# Side-chain replacements in a nanobody against the molybdopterin synthase sulfur carrier subunit

Target sequence: HFPRCPGSRDRRDVSVLYFARSAELAGLRCETLSVPREITSLQLWEEIVKVHPRLAVIRDQVVFAVRQEYVLLGDQVLVLQPGDEVAIIPPISGG

Starting nanobody: QLQLVESGGGLVQPGGSLRLSCEASGFVDGIRGDAWYRQAPGKQRELVAFIGKNGKTNLADSVKGRFTISRDNAKNTVYLQMNSLRPEDTAIYYCAKLILRDIDDPYLYWGKGTPVTVSS

Backbone model:
């Protein structure tokens, strides 16, 4: 009869996707991060910048995308599911 | 081809209001939302407001409570209502469309920009 351990259900593994300038600053296009299940978009950004400090230079330019919902950095709360993709979309020229 | 034309910029006193318009013509597949960015002299272009295809809006903290983004699909026009303007809002304002197709990287298609000056 083994004692139960507290679960780690308050954190989620999410895929963070980087494009263009954000991929250049991060040095890769995709990675998995463990983050709190409930987190503001600004707090999520801060978790990402801890791993990739160079991203800080584009803080005021990026759009977050989670499951096709697009948000700016701020106090909006995100409730993340396992395997969610978080896209870091910088101001990319196109057309 | 897609074209974006901003209008409504100009000179305004602090505390004043302006309404920027971004009229789109042409067509491109994969539009996911509309954005307003601004660029002050000597500074990086910064995101001001975003409205998604589903109509959900987001505003930068520096403009919350003062600016509103909206879209009129019948006119292919996106608006930025700017109230209680401050000198630090002085910038060239650009509209942009976020485009994402299933197999391509996302990108922004930019308008030409419209200058806004807030000065006494």
């Amino acid at each position: 009869h083994f004692p139960r351990c507290p679960g780690s259900r308050d954190r989620r593994d999410v895929s963070v996707l980087y494009f263009a300038r954000s991929a250049e600053l991060a040095g890769l296009r995709c990675e998995t991060l463990s983050v709190p299940r409930e987190i503001t978009s600004l707090q999520l950004w801060e978790e990402i910048v801890k791993v990739h400090p160079r991203l800080a230079v584009i803080r005021d330019q990026v759009v977050f995308a989670v499951r096709q919902e697009y948000v700016l950095l701020g106090d909006q709360v995100l409730v993340l599911q396992p395997g969610d993709e978080v896209a870091i979309i910088p101001p990319i020229s196109g057309g | 081809q897609l074209q974006l034309v901003e209008s409504g910029g100009g000179l305004v006193q602090p505390g004043g209001s302006l309404r920027l318009s971004c009229e789109a013509s042409g067509f491109v597949d994969g539009i996911r939302g509309d954005a307003w960015y601004r660029q002050a002299p000597g500074k990086q272009r910064e995101l001001v407001a975003f409205i998604g295809k589903n109509g959900k809006t987001n505003l930068a903290d520096s403009v919350k409570g003062r600016f509103t983004i909206s879209r009129d699909n019948a006119k292919n026009t996106v608006y930025l209502q700017m109230n209680s303007l401050r000198p630090e809002d002085t910038a060239i304002y650009y509209c942009a469309k976020l485009i994402l197709r299933d197999i391509d990287d996302p990108y922004l298609y930019w308008g030409k920009g419209t200058p806004v000056t807030v000065s006494s």

The site on the target, the molybdopterin synthase sulfur carrier subunit of jawed vertebrates, spans strand residues including Leu17, Phe19, Ala65, Tyr70, Glu85, Ala87 and Ile89, helical Asp60 and Gln61, loop residues Gln68 and Leu72, and the tail from Pro91 to Gly95. Numbering is sequential along each chain and follows no antibody scheme. All structures and outcomes here are model predictions, plausible but untested. Each variant is compared with its parent, the best design so far.

## Aspartate 104 to tyrosine

Binder Asp104, in CDR3, has no stable target partner. The mutant should bind less avidly than the parent. It cannot be placed reliably, so contacts offer no explanation.

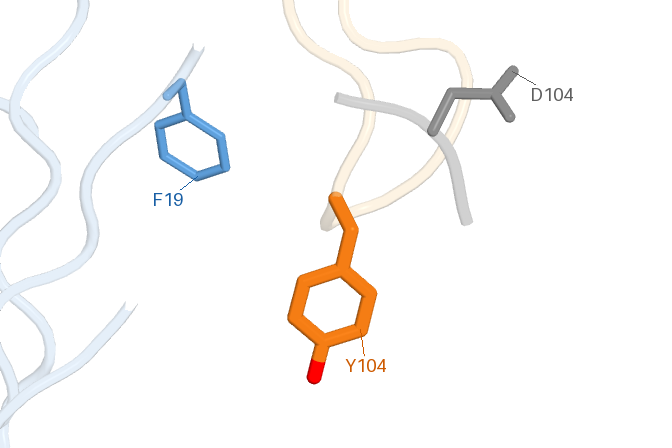
Aspartate 104 (gray) to tyrosine (orange), overlaid on the parent's pose, with target Phe19 (blue). Here and below, any dashes link polar atoms that lie close in one sampled model; the text follows the consensus of the predictions, so the two can differ.

## Aspartate 105 to tryptophan

In CDR3, Asp105 rests on target Phe19 and forms a salt bridge with Arg29. Taken on its own, the replacement appears to disfavor predicted binding. No dependable pose emerges; losing the charge pair may contribute.

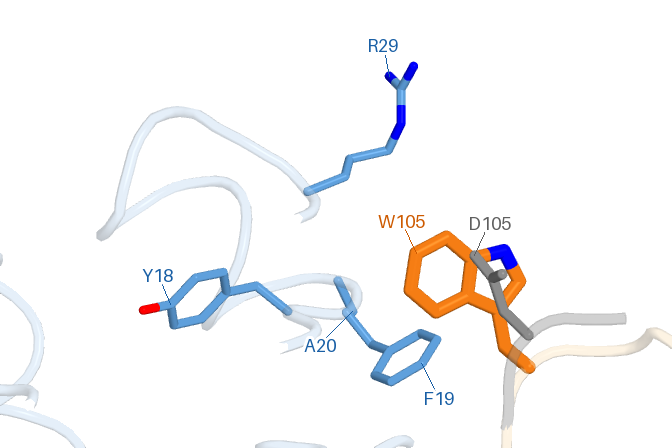
Aspartate 105 to tryptophan, with target Phe19 and Arg29.

## Leucine 108 to serine

Leu108 of CDR3 lies against target Pro91 and pairs its backbone with those of Ile92 and Gly94. Following replacement, the modelled complex shows greatly improved binding, and this variant becomes the parent. Serine keeps the Gly94 bond. Binder Ile99 and Leu100 now engage target Tyr70, and Leu100 also Gln68, while CDR2 loses contacts, including its salt bridge to target Glu69. The gain may come from CDR3 resettling.

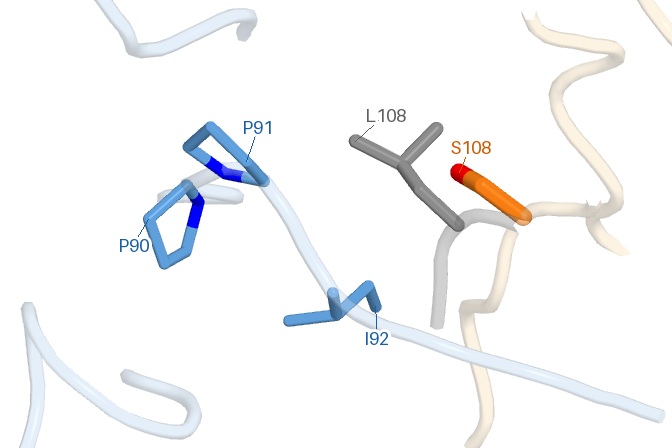
Leucine 108 to serine, with target Pro90, Pro91 and Ile92.

## Arginine 32 to valine

Arg32, in CDR1, hydrogen-bonds to the target's Gln68 backbone and leans on Tyr70. The mutant is expected to bind less avidly than the parent. Valine still meets Tyr70 but its side chain cannot hydrogen-bond, a likely cost, and binder Ile99 loses its bond to Tyr70.

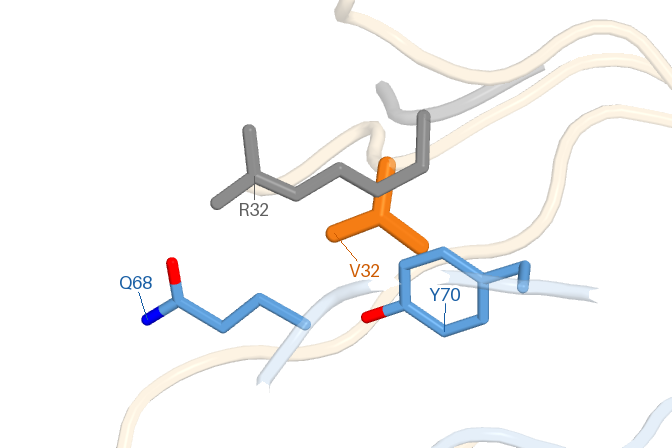
Arginine 32 to valine, with target Gln68 and Tyr70.

## Leucine 100 to alanine

Leu100 of CDR3 sits against target Gln68 and Tyr70. By itself, the replacement appears binding-neutral in the model, and the parent stays. Alanine only grazes Tyr70, but gains elsewhere, including a salt bridge from binder Lys56 to target Glu69, may compensate.

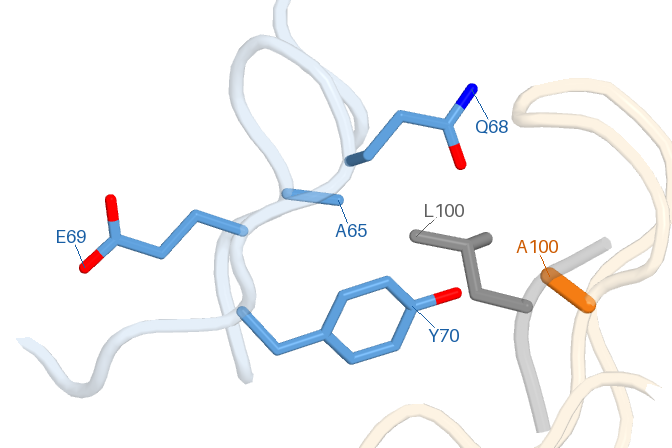
Leucine 100 to alanine, with target Gln68 and Tyr70.

## Isoleucine 103 to valine and tyrosine 109 to threonine

Within CDR3, Ile103 covers target Ala65, Glu85 and Ala87, while Tyr109 meets target Gly95. Following both replacements, the complex shows severely impaired predicted binding. The pose shifts, Val103 has no lasting contact and Thr109 merely brushes target Ser93. Either replacement could be responsible.

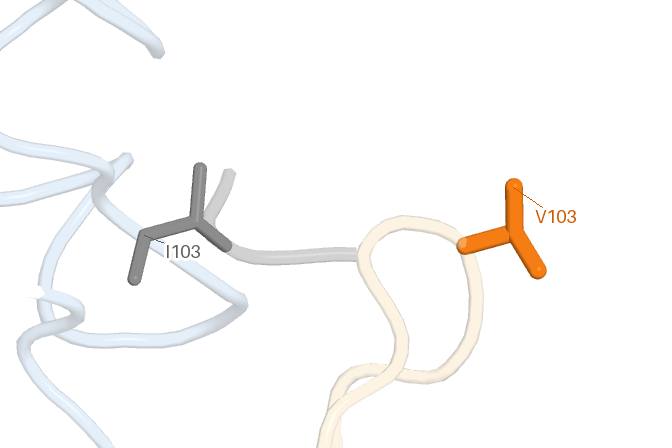
Isoleucine 103 to valine, with the parent overlaid on the new pose and no target residue near enough to draw.

## Leucine 98 to isoleucine and serine 108 to glycine

In CDR3, Leu98 contacts target Tyr70, and Ser108 bonds to the target's Gly94 backbone. The double mutant should bind far less avidly than the parent. Its placement is uncertain, leaving the cause unresolved.

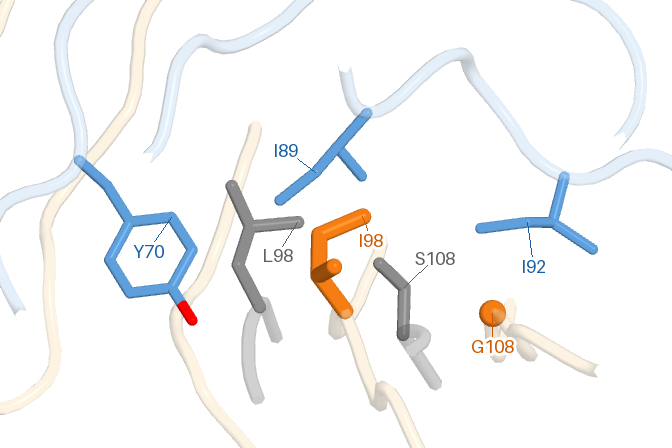
Leucine 98 to isoleucine and serine 108 to glycine, with target Tyr70, Ile89 and Ile92.

## Isoleucine 99 to phenylalanine

Ile99 of CDR3 hydrogen-bonds through its backbone to target Tyr70. Alone, the replacement appears to disfavor modelled binding. The bond persists, so the contacts do not explain the decline.

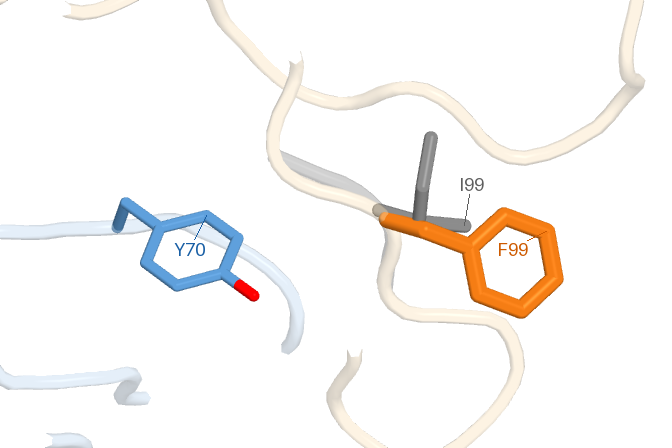
Isoleucine 99 to phenylalanine, with target Tyr70.

## Isoleucine 103 to valine

Binder Ile103, over target Ala65, Glu85 and Ala87, is now replaced alone. The resulting complex shows impaired predicted binding. Valine, shorter by a carbon, retains only Glu85, suggesting that reaching the small nonpolar alanines matters.

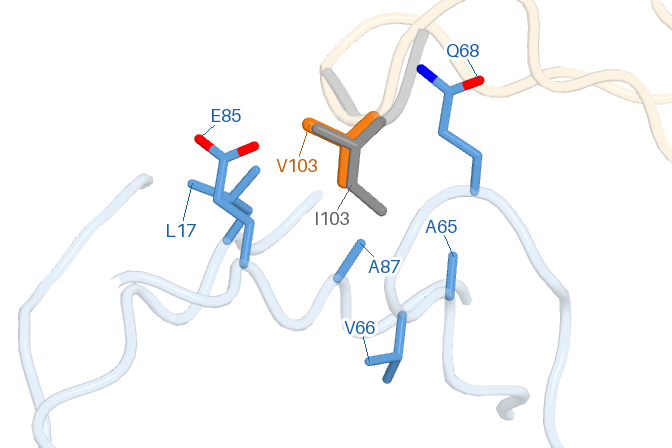
Isoleucine 103 to valine, with target Ala65, Glu85 and Ala87.

## Arginine 32 to tyrosine

Binder Arg32 spans the target's Gln68 backbone and Tyr70. The tyrosine mutant is predicted to bind much less avidly than the parent. The ring meets target Tyr70 and Ile89 but forfeits the Gln68 bond. Binder Leu98 and Ile99 also lose their Tyr70 contacts, so the ring may disturb CDR3.

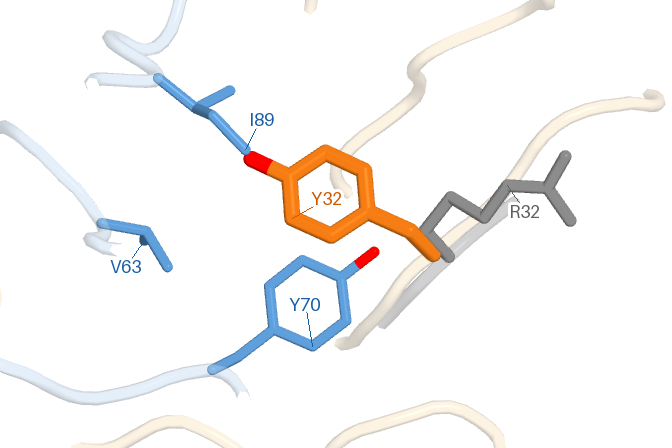
Arginine 32 to tyrosine, with the parent overlaid on the new pose, beside target Val63, Tyr70 and Ile89.

## Phenylalanine 50 to isoleucine and tyrosine 109 to histidine

Phe50 of CDR2 lies on target Tyr70 and Leu72, and Tyr109 of CDR3 on target Gly95. Taken together, the replacements appear to disfavor predicted binding strongly. Both positions keep their partners, and Ile50 adds target Val63. However, framework Arg45 and Glu46 lose contacts with target Gln61 and Asp60, perhaps loosening that edge.

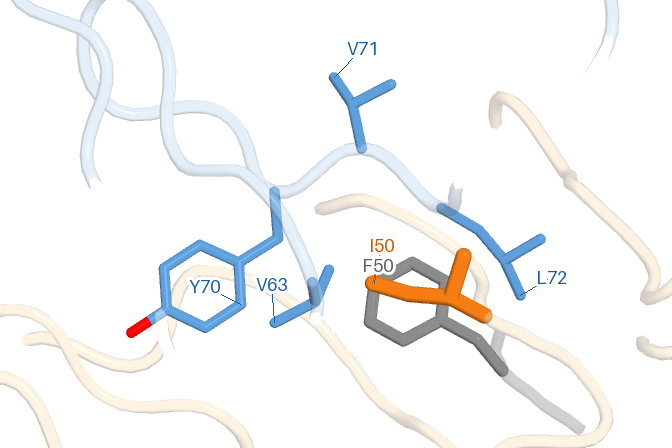
Phenylalanine 50 to isoleucine, with target Val63, Tyr70 and Leu72.

## Aspartate 104 to tyrosine on the Ser108 parent

Binder Asp104 now skims target Leu17 and Phe19. Following replacement, the modelled complex shows improved binding, and the variant becomes the parent. Tyr104 lies against target Leu17 and Glu85 and hydrogen-bonds to the latter, whose charge would repel aspartate. The same replacement fares worse alongside Leu108, so its benefit probably depends on how CDR3 is seated.

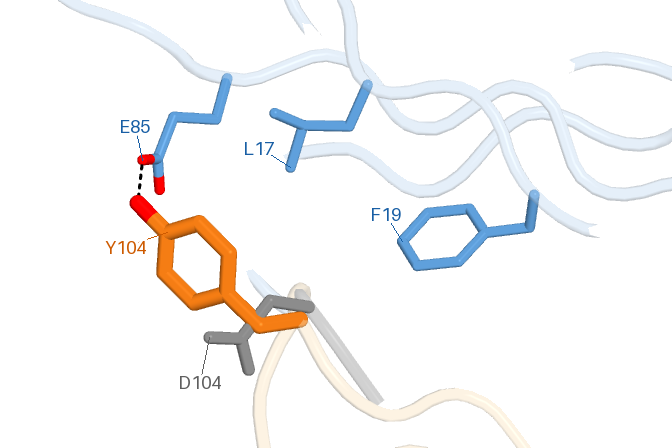
Aspartate 104 to tyrosine, with target Leu17, Phe19 and Glu85.

## Arginine 32 to proline

Binder Arg32 still engages the target's Gln68 backbone and Tyr70. The proline mutant should bind less avidly than the parent. Proline holds no steady contact, presumably lacking arginine's reach and hydrogen-bond donors.

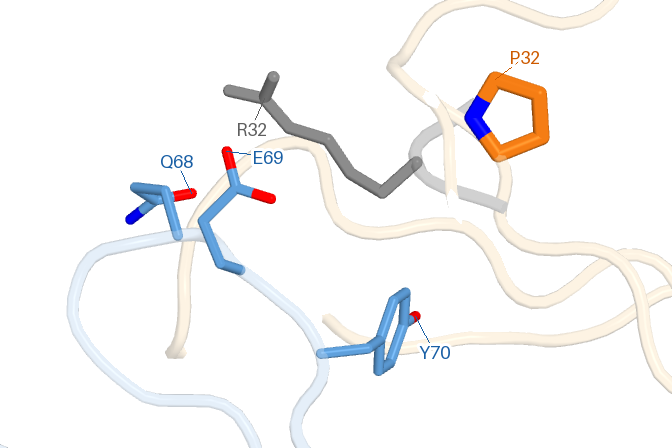
Arginine 32 to proline, with target Gln68, Glu69 and Tyr70.

## Arginine 32 to tyrosine and aspartate 102 to tyrosine

Binder Arg32 contacts target Gln68 and Tyr70, while Asp102 of CDR3 just reaches Gln68. Jointly, the replacements appear to disfavor computed binding sharply. Tyr32 only grazes Tyr70, Tyr102 finds no stable partner, and binder Tyr104 loses its bond to target Glu85. The earlier Tyr32 variant makes that replacement suspect, without clearing Tyr102.

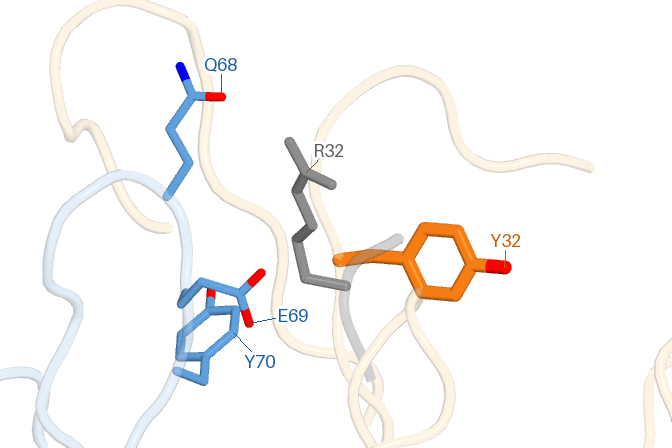
Arginine 32 to tyrosine, with target Gln68, Glu69 and Tyr70.

## Phenylalanine 50 to tyrosine and aspartate 102 to serine

Binder Phe50 rests on target Tyr70 and Leu72, and binder Asp102 brushes target Gln68. Following both replacements, the complex shows improved predicted binding, and both are carried forward. Their own contacts are unchanged, but the backbones of binder Leu100 and Ile103 gain hydrogen bonds to Gln68. CDR3 may fit more closely, though neither replacement can be credited alone.

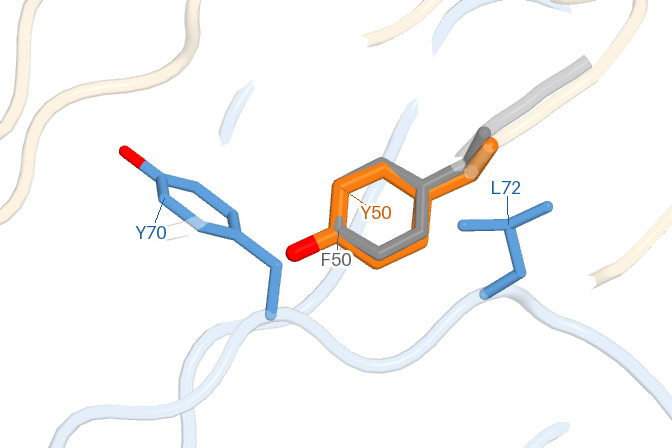
Phenylalanine 50 to tyrosine, with target Tyr70 and Leu72.

## Isoleucine 103 to tyrosine

Binder Ile103 now nestles among target Leu17, Ala65, Glu85 and Ala87, its backbone bonded to Gln68. The mutant is expected to bind far less avidly than the parent. Tyrosine retains only Glu85, which binder Tyr104 releases. The ring is probably too bulky for a patch that valine underfills.

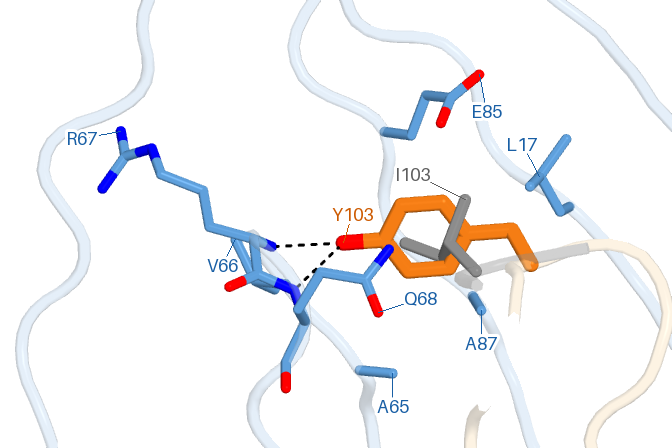
Isoleucine 103 to tyrosine, with target Leu17, Ala65, Gln68, Glu85 and Ala87.

## Serine 108 to phenylalanine

Binder Ser108 pairs with target Gly94, backbone to backbone. On its own, the replacement appears binding-neutral in the model and is not kept. The ring spreads over target Tyr70, Ile89, Pro91 and Ile92, possibly offsetting the lost Gly94 bond and that between binder Arg45 and target Gln61.

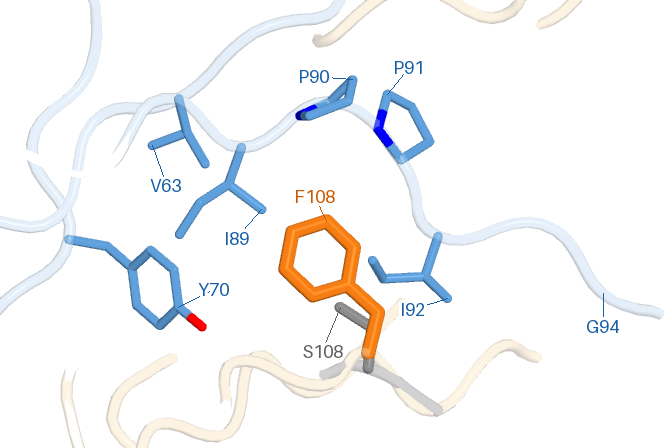
Serine 108 to phenylalanine, with target Tyr70, Ile89, Pro91, Ile92 and Gly94.

## Serine 108 to tryptophan

Binder Ser108 again starts out bonded to target Gly94. Following replacement, the modelled complex shows greatly impaired binding. Tryptophan trades that bond for one to the target's Pro90 backbone and presses on Val63 and Pro91. Binder Arg32, Arg45 and Tyr50 lose contacts with target Tyr70, Gln61 and Leu72, respectively, suggesting that the indole fits at the wider interface's expense.

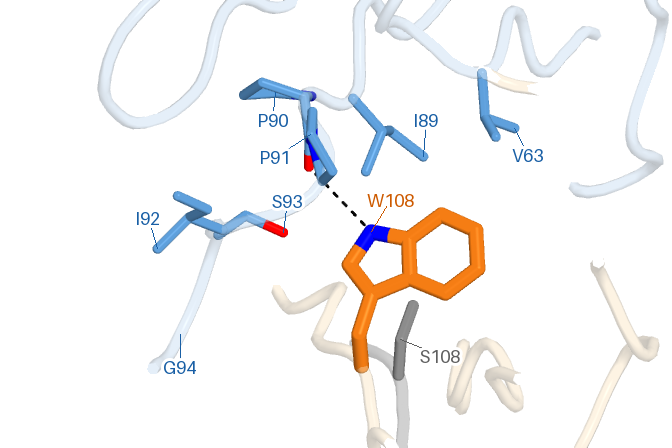
Serine 108 to tryptophan, with target Val63, Pro90 and Pro91.

## The best design and what the predictions favor

The best design combines leucine 108 to serine, aspartate 104 to tyrosine, phenylalanine 50 to tyrosine and aspartate 102 to serine. Its interface is confidently modelled, and its predicted binding far exceeds that of the start.

Final nanobody: QLQLVESGGGLVQPGGSLRLSCEASGFVDGIRGDAWYRQAPGKQRELVAYIGKNGKTNLADSVKGRFTISRDNAKNTVYLQMNSLRPEDTAIYYCAKLILRSIYDPYSYWGKGTPVTVSS

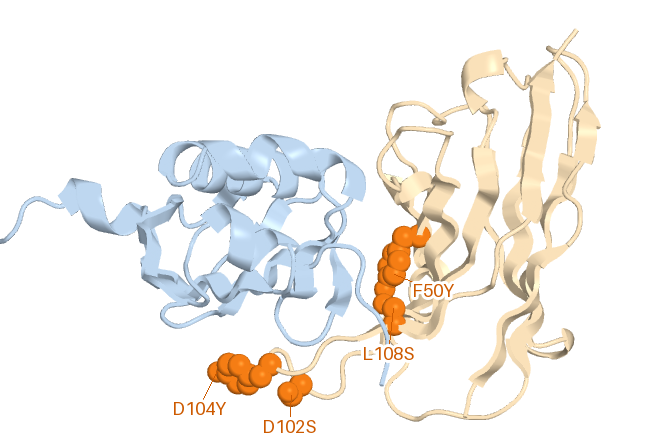
The final complex, with the target pale blue, the binder pale orange and side chains differing from the start as orange spheres.

The predictions favor a binder whose CDR3 follows the target's strands and tail, while framework residues 44 to 47 hold target Asp60 and Gln61. They prefer binder Arg32 for reaching the target's Gln68 backbone, Ile103 for filling the patch around target Ala65 and Ala87, and, with Ser108 present, Tyr104 against target Leu17 and Glu85. An aromatic residue over target Tyr70 and Leu72 seems suitable at binder position 50, although Tyr50 is tested only together with Ser102.

Binder position 108 follows no simple size rule: serine and phenylalanine fare alike, leucine and tryptophan much worse. The predictions also discourage valine, proline or tyrosine at 32, valine or tyrosine at 103, phenylalanine at 99 and, in the starting design, tryptophan at 105.